A binder approaching a helical protein surface has to cover greasy side chains without stranding the charged and polar groups between them, which need new partners once water is displaced. Here that problem was posed by a bacterial DUF86 domain-containing protein, and the binder was a nanobody. All structures and outcomes were computed, so each verdict came from a predicted interface rather than an experiment.

Target sequence: MPHRRWDIRIHDILASIEKIQKYTDNMDAKAFRDDPKTVDAVVRNLEIIGEAARHVPDEIVEEHHKIPWREMRDMRNLLSHEYFGVNSDIVWETIQSDLPGLPALLKAILP

Starting nanobody: QWQLVESGGGLVQAGGSLRLSCTASGFTVSSLTMGWYRQTAGNEREWVANIFGPGITNYADSVKGRFTISRDNAKNTVYLQMNSLKPEDTAVYYCAAKEGYFSPFRHWGQGTPVTVSS

The predicted pose of the binder on its target:
């Protein structure tokens, strides 16, 4: 068995990003805001991203500062306490602006 | 054109309190993630606190329990209440904003200096 369980966490983050992008394909901000099923599915995957980020070792986090580890972990904290407090417009901005560049950064740290 | 303007800095004795204010124009503070950073000479800016969503707050370990971030949407203003101040809290304090949950902070004020004397 490989000893590096944090590789699995990186793959979990990548899979959740891909799901979010697929779920929101061909949507605009209004369509997203007005589709609570899609909003819920996206928010669930943001929670998975945050949970996976919590399990990445600190030495990896410190070595790869371009990846928004703290911001991903903060999302898990938000959702564990205030699921319906998530602002769907900020979620939309996250999908459009923050997620597209993240897979390349994450893949670069995998062996 | 939007701006962030900090105020409320000054000189205070150790153990004292200050409240910093950050008034935004050109955008709504409830629409973005808002935060406070601080910087000492020759060092990078250090994250202090943020507020986002319906009012969820996070703090750096060094200030937790002593500092409180809040916002007043009617005044379009974010506050940093700093209690039990220590000499190591001496810095220029910056208000900042970002658009997405995973974004870097891209919008900054000019800073307000805080000096805590022993």
């Amino acid at each position: 068995m490989p000893h590096r369980r944090w590789d699995i966490r990186i793959h979990d983050i990548l899979a959740s990003i891909e799901k979010i992008q697929k779920y929101t394909d061909n949507m605009d901000a209004k369509a997203f805001r007005d589709d609570p099923k899609t909003v819920d599915a996206v928010v669930r995957n943001l929670e998975i991203i945050g949970e996976a980020a919590r399990h990445v070792p600190d030495e990896i986090v410190e070595e790869h500062h371009k990846i928004p580890w703290r911001e991903m972990r903060d999302m898990r904290n938000l959702l564990s306490h205030e699921y319906f407090g998530v602002n769907s417009d900020i979620v939309w901005e996250t999908i459009q602006s923050d997620l597209p560049g993240l897979p390349a950064l994450l893949k670069a740290i995998l062996p | 054109q939007w701006q962030l303007v900090e105020s409320g800095g000054g000189l205070v004795q150790a153990g004292g309190s200050l409240r910093l204010s950050c008034t935004a124009s050109g955008f709504t503070v409830s629409s973005l993630t808002m935060g406070w950073y601080r910087q000492t000479a020759g060092n990078e800016r250090e994250w202090v606190a943020n507020i986002f969503g319906p009012g969820i707050t996070n703090y750096a370990d060094s200030v937790k329990g002593r500092f409180t971030i809040s916002r007043d949407n009617a005044k379009n203003t974010v506050y940093l209440q700093m209690n039990s101040l220590k000499p190591e809290d001496t810095a220029v304090y910056y208000c900042a904003a970002k658009e997405g949950y995973f974004s870097p902070f891209r919008h900054w004020g000019q800073g307000t200096p805080v000096t805590v004397s022993s």

Residues are numbered sequentially along each chain, without an antibody numbering scheme. In the starting model, CDR3 laid Tyr101 and Phe102 against the target's helices, while CDR2 covered target Leu78. Each variant was built on and compared with the best design so far, called the reference.

The CDR3 substitution p.Lys98Asn was predicted to bind more weakly and was dropped. Lys98 had only grazed target Glu71, yet the variant could not be placed with confidence. Losing a positive charge near that carboxylate may have mattered.

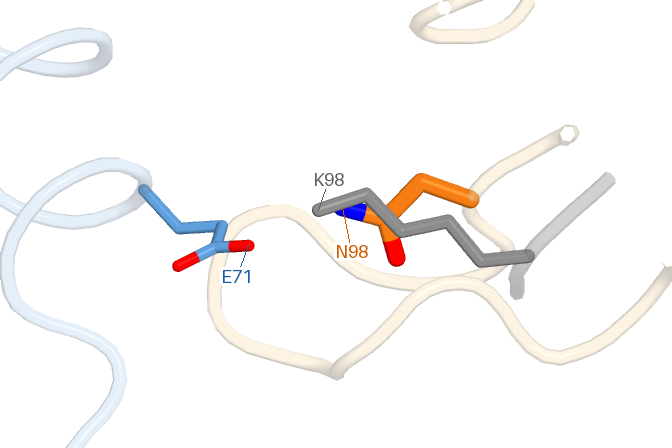
The p.Lys98Asn site beside target Glu71, with the old side chain gray, the new one orange and the target's residues blue. Here and below, any dashes link polar atoms that lie close in one sampled model; the text goes by what most predictions agree on, which may be fewer bonds.

With p.Phe52Tyr in CDR2, the nanobody was predicted to bind more tightly and became the reference. The ring still rested on target Leu78, and the residue now hydrogen-bonded to target Asp74. Framework Tyr37 also gained a hydrogen bond to target Arg70. Tyrosine probably suited this boundary by serving both a nonpolar and an acidic neighbour.

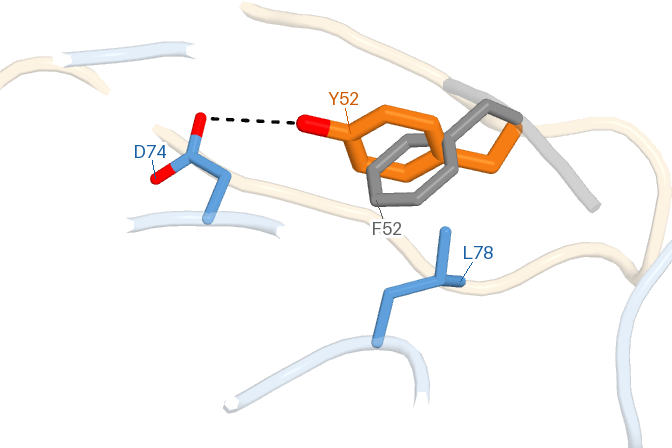
The p.Phe52Tyr site with target Asp74 and Leu78.

Tighter binding was predicted for p.Leu32Met + p.Asn58Gly, and both were carried forward. In CDR1, methionine brushed target Ile90 as leucine had. In CDR2, glycine gave up a hydrogen bond to target Asp74, while the backbone of binder Ser30 gained one to target Asn87. This trade did not clearly explain the gain.

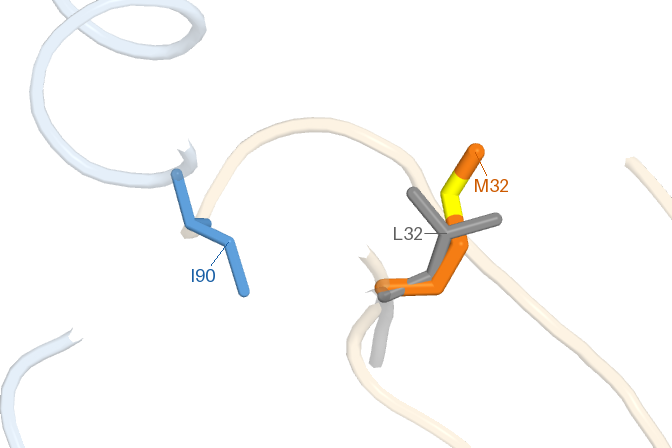
The p.Leu32Met site with target Ile90.

The CDR2 variant p.Gly53Asp was predicted to bind more weakly, so the reference stood. Where glycine had made no lasting contact, aspartate touched and hydrogen-bonded to target Asn87, but binder Ser30 lost its bond to that residue. Swapping partners may not have repaid the cost of partly desolvating a carboxylate.

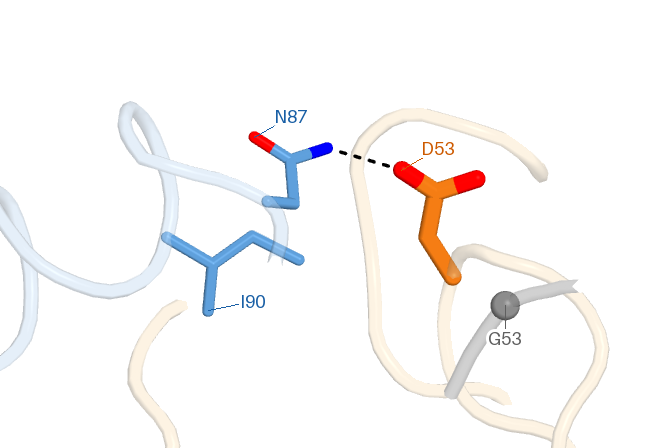
The p.Gly53Asp site with target Asn87 and Ile90.

Combining p.Gly53Asp + p.Pro54Thr + p.Gly58Asn in CDR2 gave a new reference, predicted to bind more tightly. None of the old residues had steadily engaged the target. Now Asp53 bonded to the backbone of target Asn87 and lay against Ile90, Thr54 met target Leu78, Glu82 and Val86, and Asn58 touched target Asp74 and bonded to Asn77. Binder Ser30 and Tyr101 lost their bonds to target Asn87. Broader coverage plausibly outweighed those losses; aspartate, unfavourable alone, was either helped or compensated for by its companions.

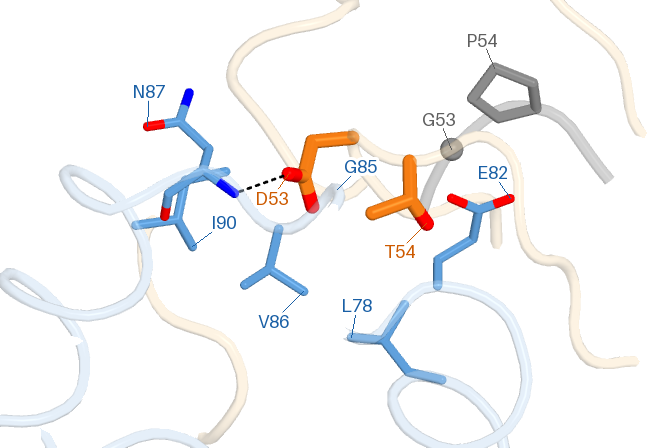
The p.Pro54Thr + p.Gly53Asp sites near target Leu78, Glu82, Val86, Asn87 and Ile90, with the old binder laid onto the new pose.

The variant p.Tyr52Phe + p.Gly100Val + p.Tyr101Ile was predicted to bind far more weakly and was discarded. Tyr101 had covered target Met75, Leu78, Ile90 and Val91, its backbone bonding to Thr94. In the altered pose, Val100 and Ile101 both lay on target Pro68, and Phe52 left target Leu78 for Asp98, Pro100 and Gly101. Two beta-branched residues may have distorted CDR3, though no substitution was isolated.

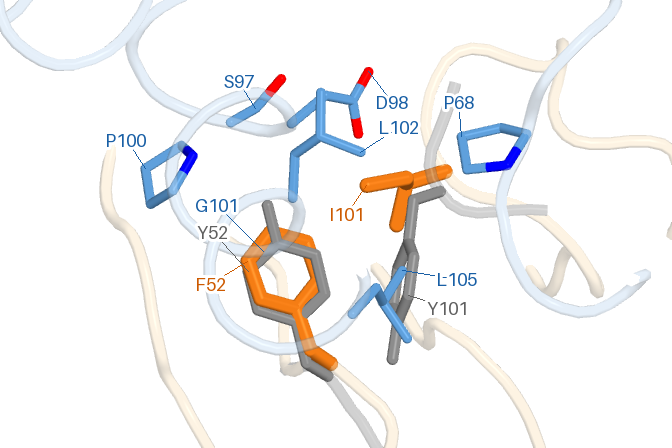
The p.Tyr101Ile + p.Tyr52Phe sites near target Pro68, Asp98 and Leu102, with the old binder laid onto the new pose.

For p.Gly100Arg + p.Ser103Gly in CDR3, predicted binding was far weaker, and neither was kept. Ser103 had held target Asp98 through both backbone and side chain; glycine retained only the backbone bond. Arg100 merely skimmed target Glu71 and Leu78, and the nanobody shifted, losing contacts with target Val86, Asn87 and Glu93.

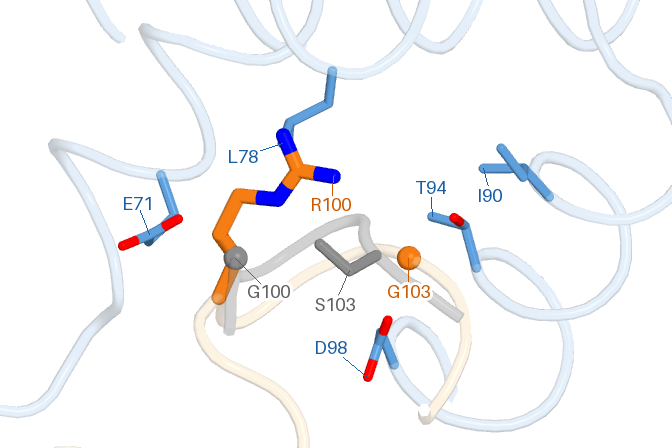
The p.Gly100Arg + p.Ser103Gly sites near target Glu71, Leu78 and Asp98, with the old binder laid onto the new pose.

The pair p.Ile56Asp + p.Tyr101Leu was predicted to bind far more weakly and was set aside. No reliable pose emerged. Ile56 in CDR2 had lain against target Asn77, Leu78, His81 and Glu82, where a carboxylate might be repelled by the glutamate, and leucine probably could not span the patch that Tyr101 had covered.

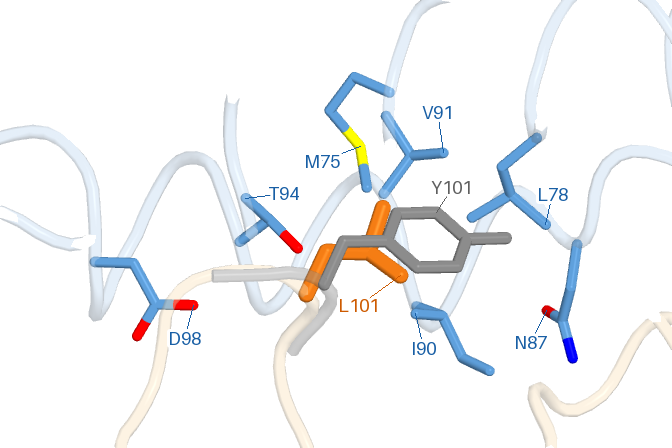
The p.Tyr101Leu site with target Met75, Leu78, Ile90 and Val91.

With p.Val29Phe + p.Tyr101Trp, the prediction was weaker binding, leaving the reference unchanged. Position 29 in CDR1 made no steady contact either way. The nanobody docked differently, with Trp101 against target Pro68, Glu71, Asp98, Gly101, Leu102 and Leu105, suggesting that the larger indole fitted poorly in tyrosine's place.

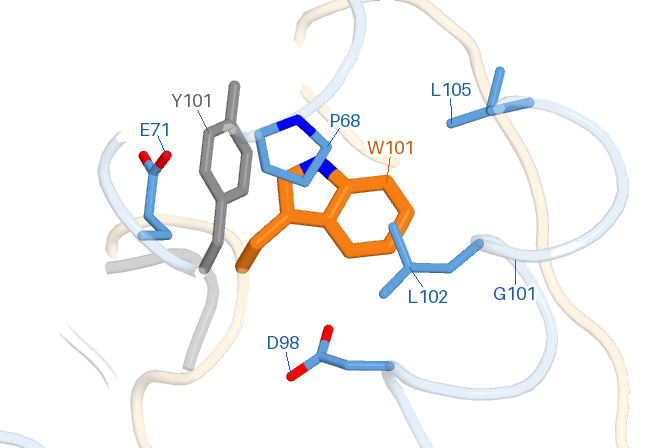
The p.Tyr101Trp site near target Pro68, Glu71 and Asp98, with the old binder laid onto the new pose.

The variant p.Met32Leu + p.Ile56Leu was predicted to bind more tightly and took over as the reference. Position 32 still only brushed target Ile90, and Leu56 kept target Asn77 and Leu78 while releasing His81 and Glu82. CDR2 also lost its bond to target Asn87, Thr54's contact with target Val86 and Asn58's packing against target Asp74. However, binder Lys98 gained a salt bridge to target Glu71, which may have outweighed those losses.

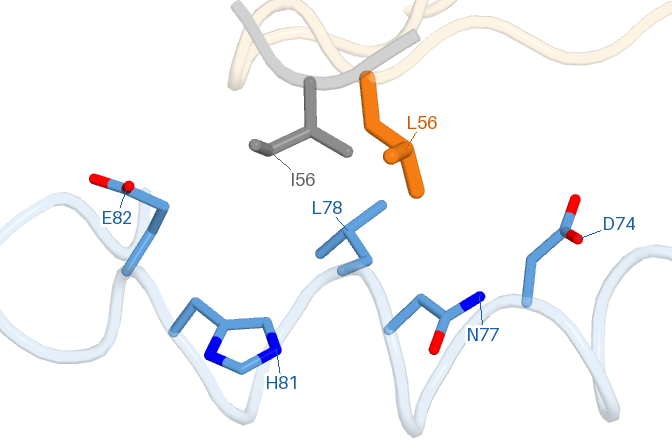
The p.Ile56Leu site with target Asn77, Leu78, His81 and Glu82.

The combination p.Leu56Ala + p.Glu99Ala + p.Tyr101Lys was predicted to bind far more weakly and was rejected. It had no dependable pose. The alanines trimmed side chains that had met target Asn77, Leu78 and Glu93, while lysine offered a charge to the nonpolar patch under Tyr101. Any of these could have contributed.

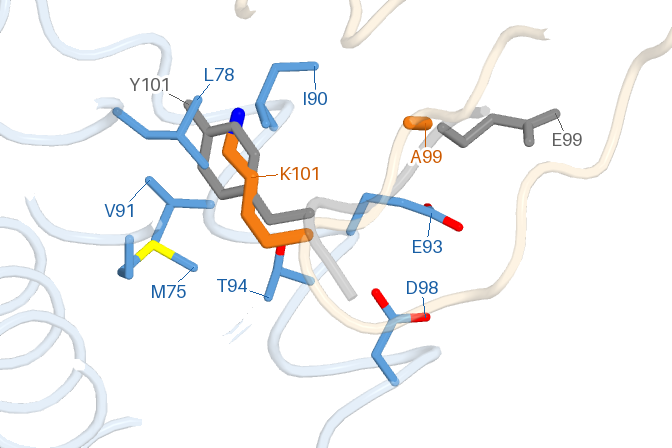
The p.Tyr101Lys + p.Glu99Ala sites with target Met75, Leu78, Ile90 and Glu93.

Introducing p.Tyr52Thr + p.Tyr101Trp made predicted binding far weaker, so the reference stayed. Thr52 lost tyrosine's hold on target Asp74 and Leu78, and in a changed pose Trp101 again sat by target Pro68, Glu71, Asp98 and Leu102. The same relocation with a different companion substitution pointed to tryptophan as its cause.

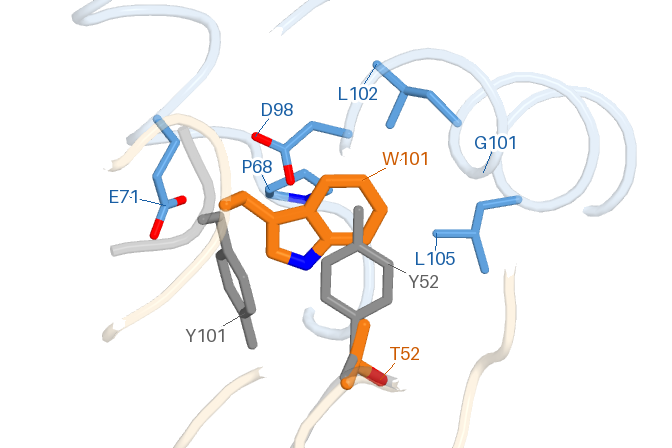
The p.Tyr101Trp + p.Tyr52Thr sites near target Pro68, Glu71 and Leu102, with the old binder laid onto the new pose.

A nanobody carrying p.Leu56Ser + p.Phe102Lys was predicted to bind far more weakly and was not retained. Phe102 had nestled among target Leu46, Pro68, Glu71, Met72, Met75, Thr94, Asp98, Leu99 and Leu102. The variant's placement was uncertain, but burying a charge in this largely hydrophobic pocket would probably be costly, and serine offered target Leu78 little cover.

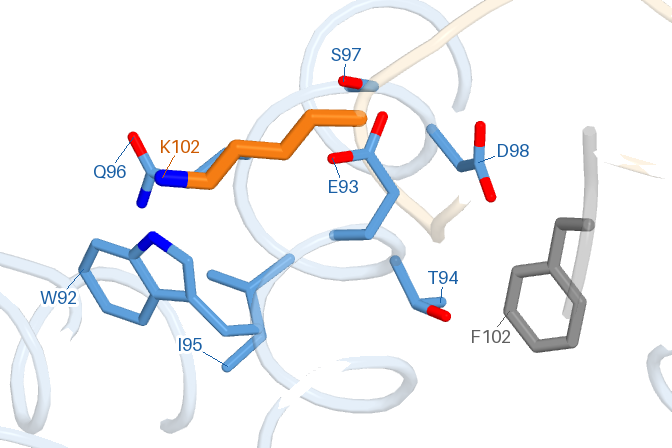
The p.Phe102Lys site near target Thr94 and Asp98, with the variant laid onto the earlier design's pose.

On its own, p.Gly100Lys in CDR3 was predicted to bind far more weakly and was dropped. Glycine had lightly touched target Ile90, Glu93, Thr94 and Asp98; lysine only grazed target Glu71 in a different pose. Together with the valine and arginine variants, this suggested that the loop needed glycine's small size or backbone freedom, despite the acids nearby.

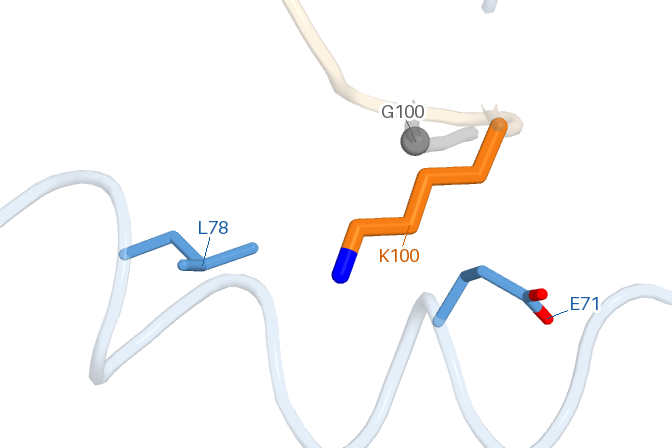
The p.Gly100Lys site near target Glu71 and Leu78, with the old binder laid onto the new pose.

The CDR3 pair p.Tyr101Leu + p.Ser103Met was predicted to bind far more weakly and was not adopted. It removed both the ring covering target Met75, Leu78 and Ile90 and the hydroxyl bonded to target Asp98. No trustworthy pose resulted, and the two effects could not be separated.

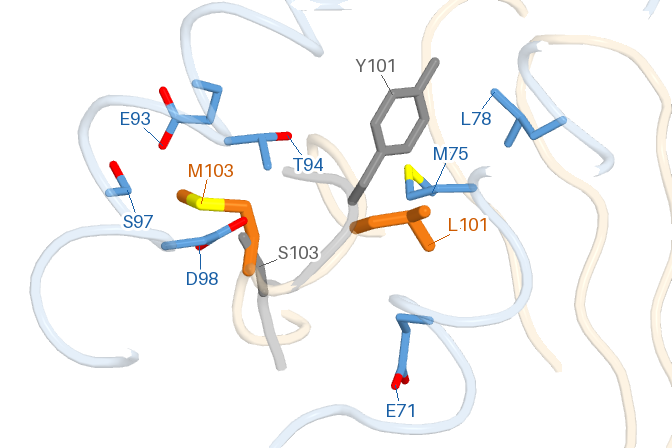
The p.Tyr101Leu + p.Ser103Met sites near target Met75, Leu78 and Asp98, with the variant laid onto the earlier design's pose.

For p.Leu32Val + p.Phe102Val, the prediction was much weaker binding, and the reference held. The variant could not be docked reliably. Leu32 had scarcely reached target Ile90, so the likelier cause was that valine could not fill the pocket Phe102 had occupied.

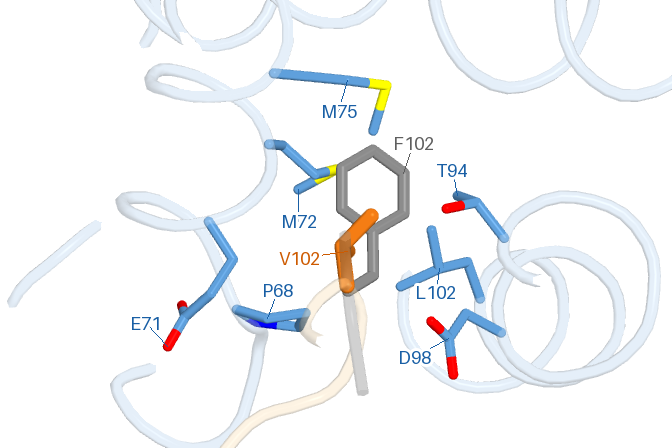
The p.Phe102Val site with target Pro68, Met72, Met75 and Leu102.

The best design was therefore the reference that arose from p.Met32Leu + p.Ile56Leu. With positions 32 and 58 back at their original residues, it differed from the start by p.Phe52Tyr + p.Gly53Asp + p.Pro54Thr + p.Ile56Leu, all in CDR2. It was predicted to bind far more tightly than the start, with a confidently modelled interface.

Final nanobody: QWQLVESGGGLVQAGGSLRLSCTASGFTVSSLTMGWYRQTAGNEREWVANIYDTGLTNYADSVKGRFTISRDNAKNTVYLQMNSLKPEDTAVYYCAAKEGYFSPFRHWGQGTPVTVSS

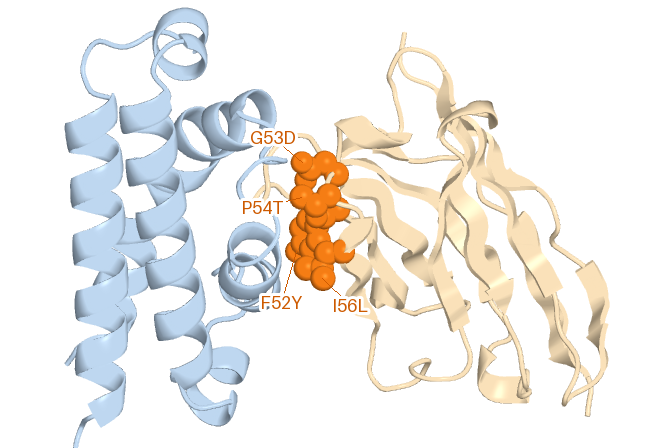
The final complex, with the target pale blue, the binder pale orange and side chains that differ from the start as orange spheres.

Against this target, the predictions favoured an aromatic CDR3 core: Phe102 in the hydrophobic pocket and Tyr101 across target Met75, Leu78 and Ile90, flanked by a compact Gly100 and by Ser103 bonding to target Asp98. Binder positions 101 to 103 were only changed alongside others, so their individual roles remained inferences. Around that core, the predictions favoured a positive Lys98 facing target Glu71, a hydroxyl-bearing ring at position 52 for target Asp74, and Thr54 and Leu56 against target Leu78. They disfavoured enlarging binder position 100, removing the charge at 98, and replacing either core aromatic with an aliphatic or charged residue, or Tyr101 with tryptophan.